User: What is the target, and where does the nanobody sit on it?

Model: It is a FeoA-like domain-containing protein from Bacteroidota, a family associated with ferrous iron transport. The modelled site lies mainly on strands, with adjoining loops and the edge of a helix.

User: Here is the target: MSVADAKTIRLSELPTGTRAVIKEHEQTDFKLTLMEMGCIPGEPVWIEMIAPMGDPMAIQIAGYYLSIRKQDAESIWVEVTPNYPNP

And the starting nanobody: QVQLQESGGGLVQPGGSLRLSCAASGDTSNLFLSGWYRQSPGKQRELVATILPNKPTNHVYSVKGRFTISRENAKNAWYLQMNSLKPEDTGVYYCHAEDEDGEESWGQGTQVTVSS

Structure prediction before any mutation:
């Protein structure tokens, strides 16, 4: 991992199945709602499935699946954590 | 549109179990995410559990570790098994579905009461 932020990307850009950790949220109308549902900095996250049209996306977060719009995922920054062992 | 109907609620003693059922009807071919929410008196509705259609029927996540969600694809139904119930679990339980276009559907709710 060279410099610590080399793999920081938007959640909407995270490849399906790639493990990541929530880094921060941009200010949006959905920020508080997402944080109340467990999308908080430091929480592991990955995209489990994407609907055929590319939207919505199902992410795994805090022990459950959460449906998220692609545009809302664009406001969330994650740090990629490749090669974690499968559970 | 998709219509959802809950069943299985009722009165149970602390430590008991209940199994809630949600039956989906109408245009169910495009369901994406299915689940359960609940609303306790004086509180906002909260997510309890979700399940994806393309995962094994016993692939379950529960916020409290005591609840298990499962899905029966042939019946367009999903279930919430609630074990070790506590008074804090009292509330109205709603089934919920979202289709591949992001359209949400909600059931009417079924009351769960956990009391001595």
């Amino acid at each position: 991992m060279s410099v610590a932020d080399a793999k920081t990307i938007r959640l909407s850009e995270l490849p399906t199945g790639t493990r990541a950790v929530i880094k921060e949220h941009e200010q949006t109308d959905f920020k508080l709602t997402l944080m109340e549902m467990g999308c908080i900095p430091g929480e592991p996250v990955w995209i489990e499935m994407i609907a055929p049209m590319g939207d919505p996306m199902a992410i795994q977060i805090a022990g459950y699946y959460l449906s998220i719009r692609k545009q809302d995922a664009e406001s969330i920054w994650v740090e990629v954590t490749p090669n974690y062992p499968n559970p | 549109q998709v219509q959802l109907q809950e069943s299985g609620g009722g009165l149970v003693q602390p430590g008991g179990s209940l199994r809630l059922s949600c039956a989906a009807s109408g245009d169910t071919s495009n369901l994406f995410l299915s689940g359960w929410y609940r609303q306790s008196p004086g509180k906002q509705r909260e997510l309890v559990a979700t399940i994806l259609p393309n995962k094994p029927t016993n692939h379950v996540y529960s916020v409290k570790g005591r609840f298990t969600i499962s899905r029966e694809n042939a019946k367009n139904a999903w279930y919430l098994q609630m074990n070790s119930l506590k008074p804090e679990d009292t509330g109205v339980y709603y089934c919920h579905a979202e289709d591949e276009d992001g359209e949400e559907s909600w059931g009417q709710g079924t009351q769960v009461t956990v009391s001595s």

Which residues meet?

Model: Numbering runs sequentially along each chain, without an antibody scheme. The binder's CDR1 and CDR2 lie against target strand residues including Glu48, Met49, Ala58 and Tyr65, while CDR3 reaches the target's Pro52 and Ser67. All structures and binding outcomes here are computed, not measured. Each variant is compared with the parent sequence, meaning the best design so far.

User: What does G102W do in CDR3?

Model: It is predicted to improve binding, so this variant becomes the parent sequence. Glycine only grazes the target's Pro56 and Arg69. Tryptophan hydrogen-bonds to the target's Asp55 and lies against Asp55, Pro56, Ser67, Ile68 and Arg69. Its broad ring probably covers surface that glycine leaves bare, outweighing lost packing by the binder's Tyr61 and Glu100.

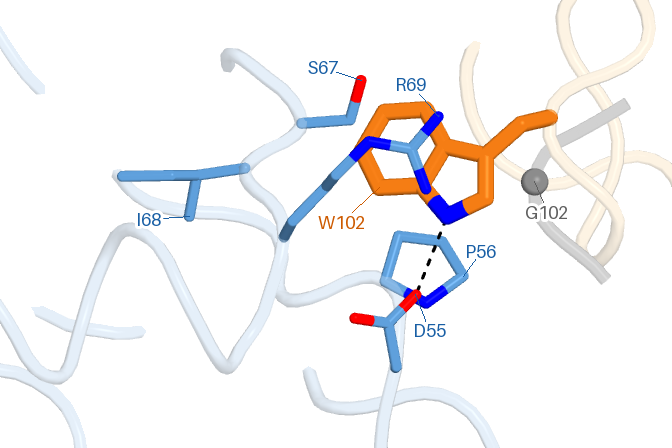
G102W beside target Asp55, Pro56 and Arg69, with the old side chain gray, the new one orange and target residues blue. In every panel, a dashed line is a polar contact in that particular model; some don't hold up in repeat predictions, and the text doesn't count them.

User: And K55H, in CDR2?

Model: Predicted binding is essentially unchanged, and the parent sequence stays. Lysine forms a salt bridge with the target's Glu48, whereas histidine forms a hydrogen bond, and both pack against it. A full positive charge seems unnecessary here.

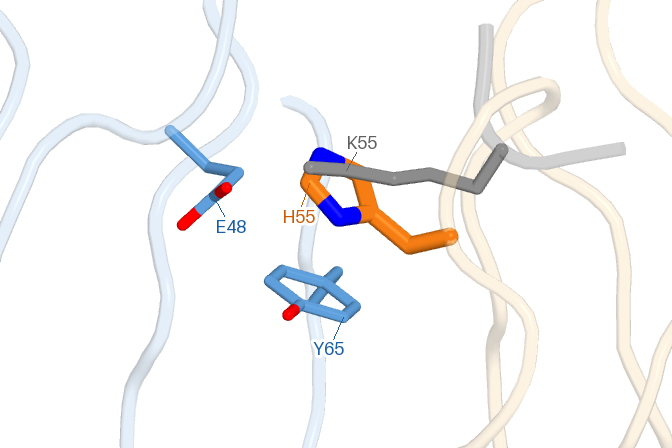
K55H with target Glu48 and Tyr65.

User: What about F32W, L33I and L52E together?

Model: The combination is predicted to impair binding severely, leaving no reliable bound model. In the parent, Phe32 rests on the target's Met49, Pro56 and Ala58, Leu33 on Tyr65 and Leu66, and Leu52 on a patch that includes Glu48. Glutamate could repel Glu48, and tryptophan could crowd its neighbours, but the effects cannot be separated.

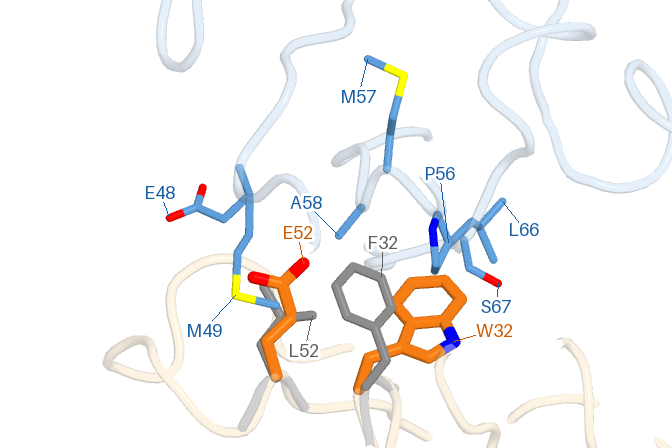
F32W and L52E overlaid on the parent's pose, with target Glu48, Met49 and Pro56.

User: How do F32L, L33M and I51L fare?

Model: They too are predicted to impair binding greatly, and the complex cannot be modelled with confidence. The binder loses its Phe32 ring and reshapes both Leu33 and Ile51, which only brushes the target's Tyr65. All the replacements are hydrophobic, so shape probably matters as well as greasiness.

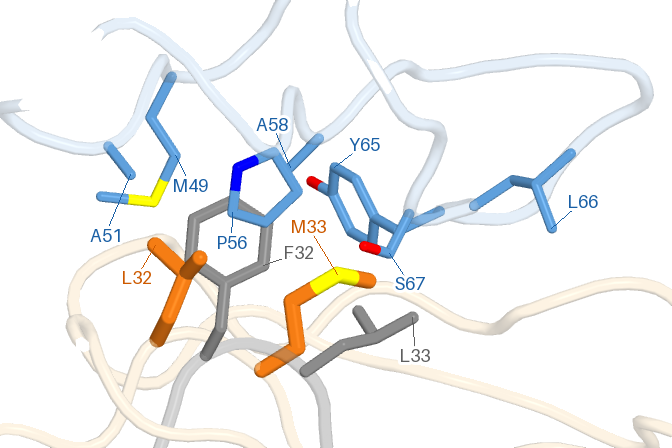
F32L and L33M with target Met49, Pro56, Tyr65 and Leu66.

User: What happens with W102D?

Model: This substitution is predicted to impair binding. Aspartate makes a salt bridge with the target's Arg69 but gives up the hydrogen bond to Asp55 and the packing from Asp55 and Pro56 across to Ile68. An exposed charge pair apparently cannot replace that coverage.

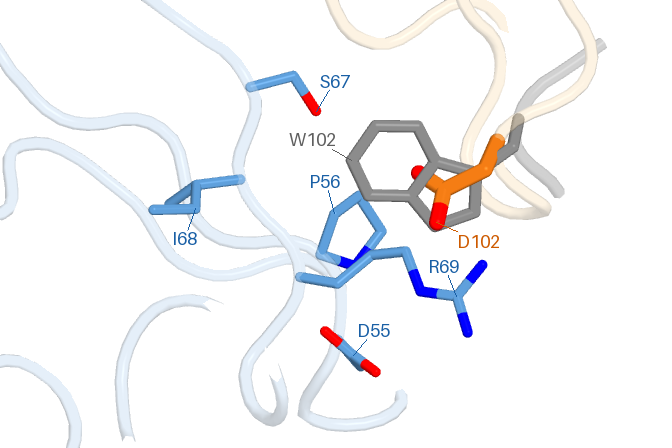
W102D with target Asp55, Pro56 and Arg69.

User: Suppose T28I, S34G and K55H are combined?

Model: Together they are predicted to improve binding, and all are carried into the new parent sequence. His55 trades the lysine salt bridge for a hydrogen bond to the target's Glu48 and also packs against Met49. Binder positions 28 and 34 make no lasting target contact before or after. Since K55H alone is neutral, the CDR1 substitutions may help indirectly, perhaps through loop shape, but the contacts do not settle it.

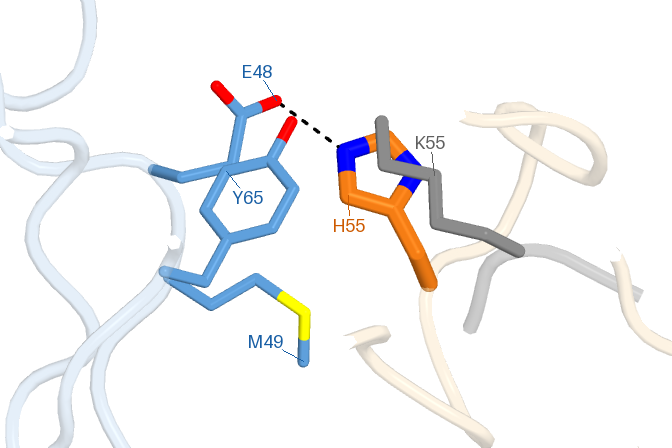
K55H with target Glu48, Met49 and Tyr65.

User: What does T50Y do in CDR2?

Model: On its own it is predicted to impair binding sharply, with no dependable placement of the nanobody. Thr50 packs against the target's Tyr65 and hydrogen-bonds to its backbone. Tyrosine also has a hydroxyl, but at the end of a large ring that probably cannot fit so close to the strand.

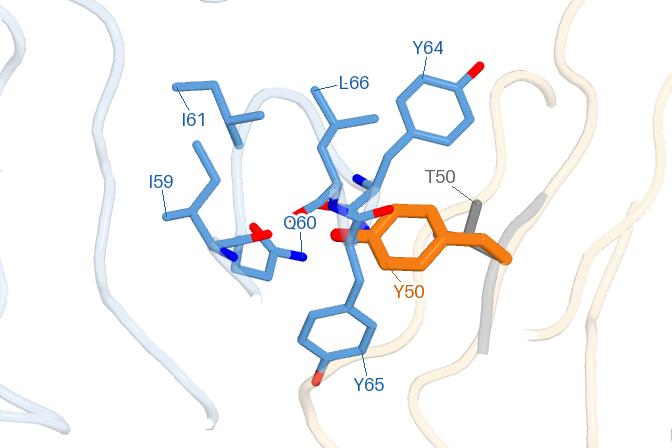
T50Y overlaid on the parent's pose, with target Tyr64, Tyr65 and Leu66.

User: And L33Y with E98K and E100W?

Model: A large loss is expected: the set is predicted to impair binding, and the bound arrangement becomes uncertain. In the parent, Leu33 contacts the target's Tyr65 and Leu66, Glu98 hydrogen-bonds to Ser67, and Glu100 touches Ala51. Added bulk or the reversed charge could be responsible.

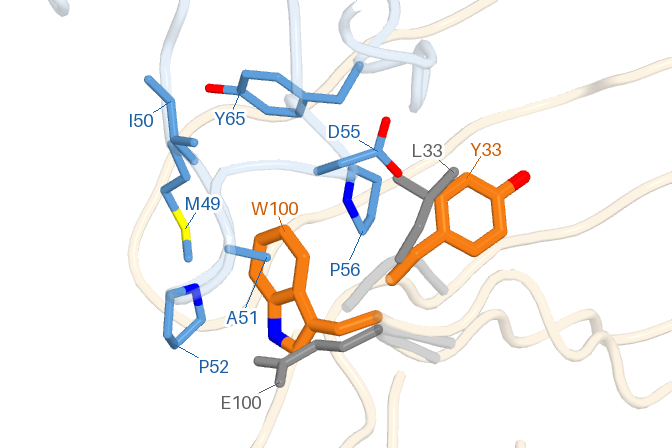
E100W and L33Y overlaid on the parent's pose, with target Ala51, Pro52 and Tyr65.

User: What about F32T alone?

Model: It is predicted to impair binding drastically, and no credible complex emerges. Phe32 spans the target's Met49, Ala51, Pro56, Met57, Ala58 and Ser67. Small, polar threonine presumably cannot fill this mostly nonpolar surface, which points to the ring as an anchor.

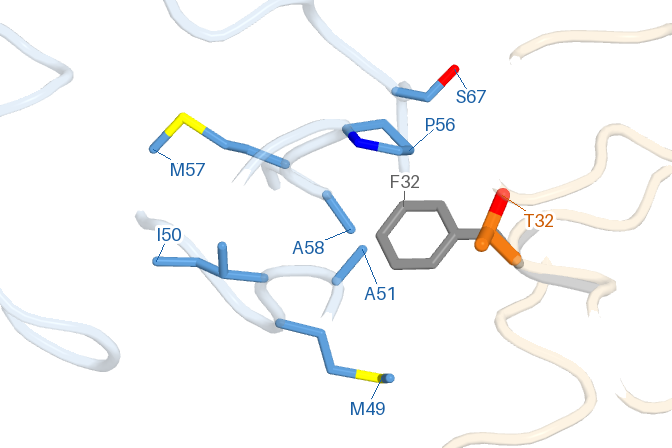
F32T overlaid on the parent's pose, with target Met49, Pro56 and Ala58.

User: How does L52G compare?

Model: Removing this side chain is predicted to impair binding heavily. Leucine sits against the target's Glu48, Met49, Ala58 and Tyr65, while glycine scarcely reaches Tyr65. The binder's Pro53 and Asn54 pick up contact with Met49, but its Leu47, His55 and Tyr61 lose packing. The gap left by leucine seems to unsettle the wider interface.

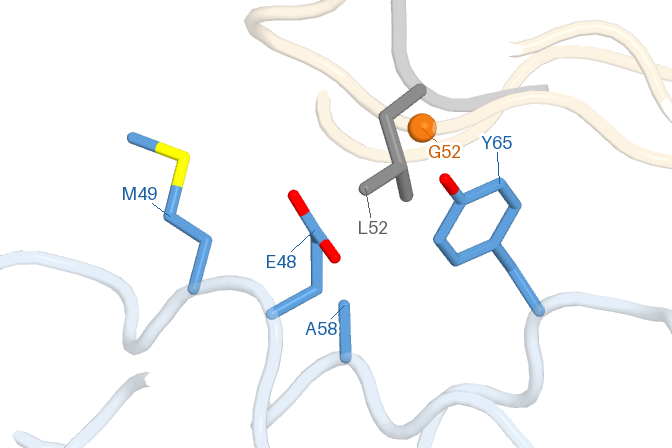
L52G with target Glu48, Met49, Ala58 and Tyr65.

User: What follows from L52Y, N58E and D99Y?

Model: This variant is predicted to impair binding greatly and has no trustworthy docked structure. In the parent, Asn58 hydrogen-bonds to the target's Tyr65, Leu52 packs against that same residue, and Asp99 skims Pro56. Tyrosine may overfill the leucine's space, though any of the substitutions could contribute.

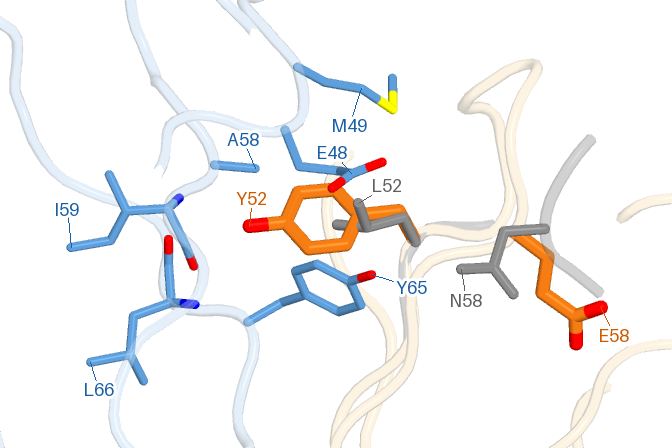
L52Y and N58E overlaid on the parent's pose, with target Glu48, Met49 and Tyr65.

User: And D99V by itself?

Model: Valine here is predicted to impair binding. The faint contact between Asp99 and the target's Pro56 disappears, and the binder's Leu47 no longer packs against the target's Met37. Such small changes explain little, so an effect on CDR3 shape is only a possibility.

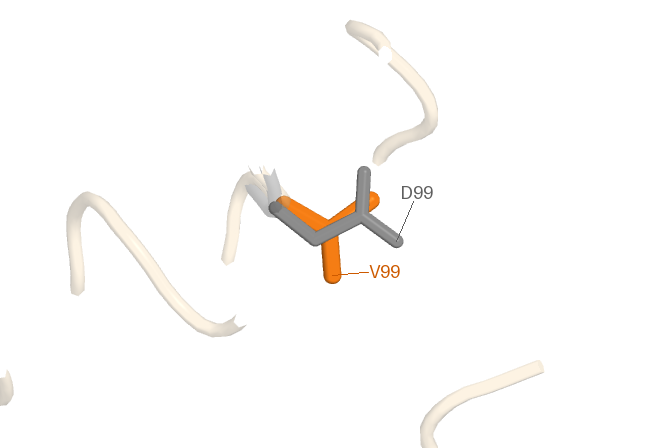
D99V, with no target residue near enough to be drawn.

User: What do G34M, H55R and W102F do?

Model: Jointly they are predicted to impair binding by a wide margin. Arg55 forms a salt bridge with the target's Glu48 but loses histidine's packing on Glu48 and Met49. Phe102 keeps much of tryptophan's packing, though not against the target's Ser67, and cannot hydrogen-bond to Asp55. Met34, like glycine, makes no persistent target contact but might disturb the binder internally. No single cause is isolated.

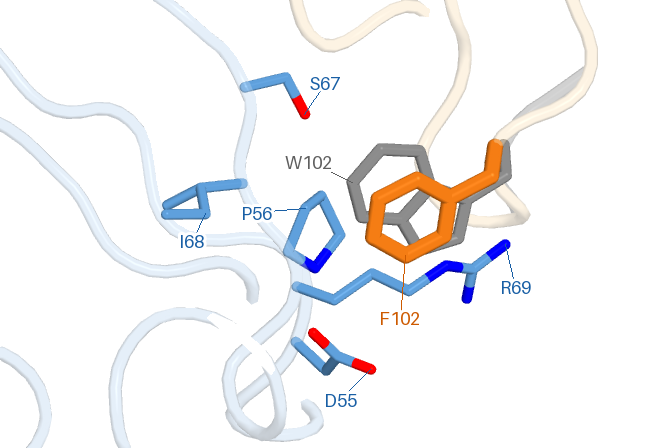
W102F with target Asp55, Pro56, Ser67 and Arg69.

User: How about F32P, L52H and D99T?

Model: The trio is predicted to impair binding severely, leaving the nanobody's position unresolved. Phe32 and Leu52 both cover the target's Met49 and Ala58 in the parent, while Asp99 hardly meets Pro56. Proline constrains the backbone and histidine adds polarity, so that shared nonpolar patch is plausibly served less well.

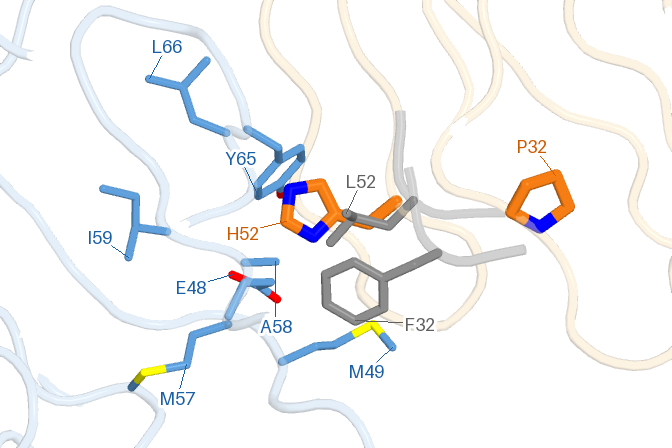
L52H and F32P overlaid on the parent's pose, with target Met49, Ala58 and Tyr65.

User: And F32Q, L52I and W102H?

Model: Again the substitutions are predicted to impair binding greatly, without a convincing bound model. Glutamine puts an amide where Phe32 meets the target's Met49, isoleucine shifts the branching beside Ala58, and histidine offers less surface than Trp102 to Pro56 and Arg69. Their individual shares are unknown.

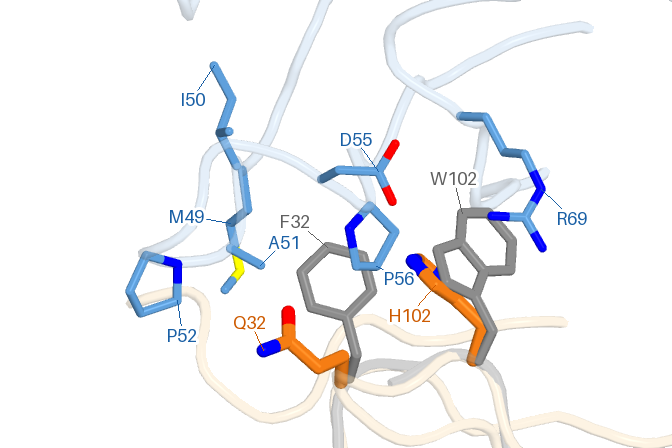
W102H and F32Q overlaid on the parent's pose, with target Met49, Asp55, Pro56 and Arg69.

User: What is the result of T50D, I51L and W102N?

Model: That set is predicted to impair binding steeply, and the model cannot place the binder reliably. Aspartate brings a charge to where Thr50 bonds with the target's Tyr65 backbone, and asparagine is probably too small to replace Trp102 between Asp55 and Arg69. The role of I51L, at a marginal contact, is unclear.

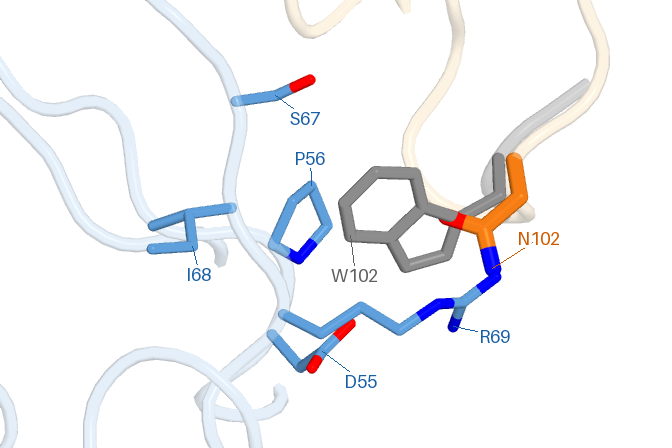
W102N overlaid on the parent's pose, with target Asp55, Pro56 and Arg69.

User: What about L33D, T50N and E98D?

Model: They are predicted to impair binding strongly, with no well-defined complex. Asp33 puts a charge where leucine meets the target's Tyr65 and Leu66, Asn50 alters the group bonding to the Tyr65 backbone, and the shorter Asp98 may not reach Ser67. Any of these could loosen the hold on that strand.

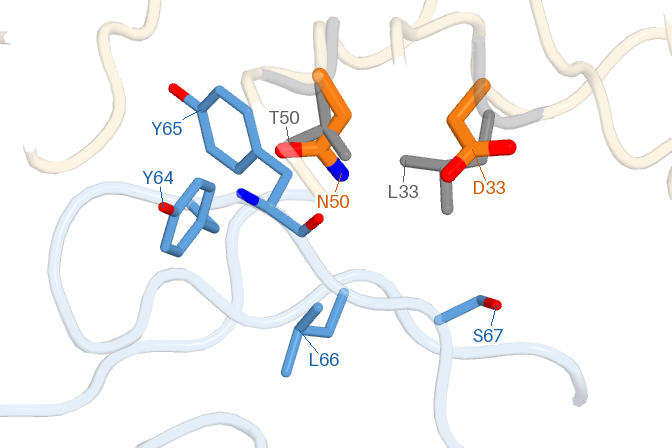
T50N and L33D overlaid on the parent's pose, with target Tyr65, Leu66 and Ser67.

User: Which design comes out best overall?

Model: The one carrying G102W, T28I, S34G and K55H. These are predicted to improve binding greatly over the start, although the modelled interface is only moderately confident.

Its sequence is: QVQLQESGGGLVQPGGSLRLSCAASGDISNLFLGGWYRQSPGKQRELVATILPNHPTNHVYSVKGRFTISRENAKNAWYLQMNSLKPEDTGVYYCHAEDEDWEESWGQGTQVTVSS

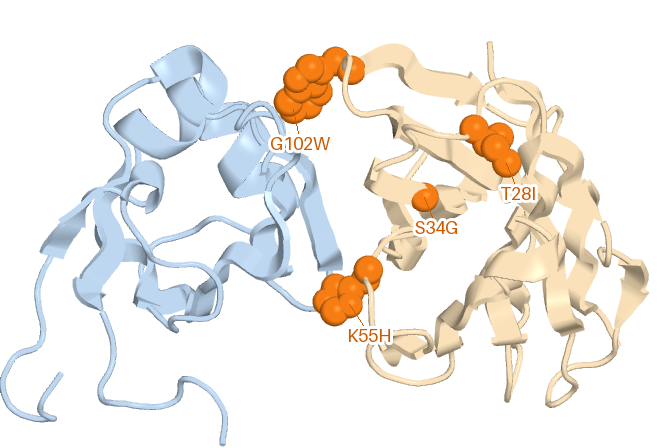
The whole final complex, with the target pale blue, the binder pale orange and side chains that differ from the start as orange spheres.

User: So what does this target want from a binder?

Model: The predictions favor hydrophobic side chains of the right shape over the target's Met49 and Ala58, here the binder's Phe32 and Leu52. They favor small, hydroxyl-bearing Thr50 against the target's Tyr65 backbone, and a broad ring that can donate a hydrogen bond, Trp102, between the target's Asp55 and Arg69.

Supporting contacts, never tested singly, come from the binder's Leu33 and Asn58 at the target's Tyr65, and from Glu98 at the target's Ser67. His55 suits the target's Glu48 in combination with the binder's Ile28 and Gly34, and Asp99 is worth keeping despite its slight contact.

The predictions argue against shrinking binder positions 32 or 52, putting a bulky ring at 50, or exchanging the broad packing at 102 for a salt bridge.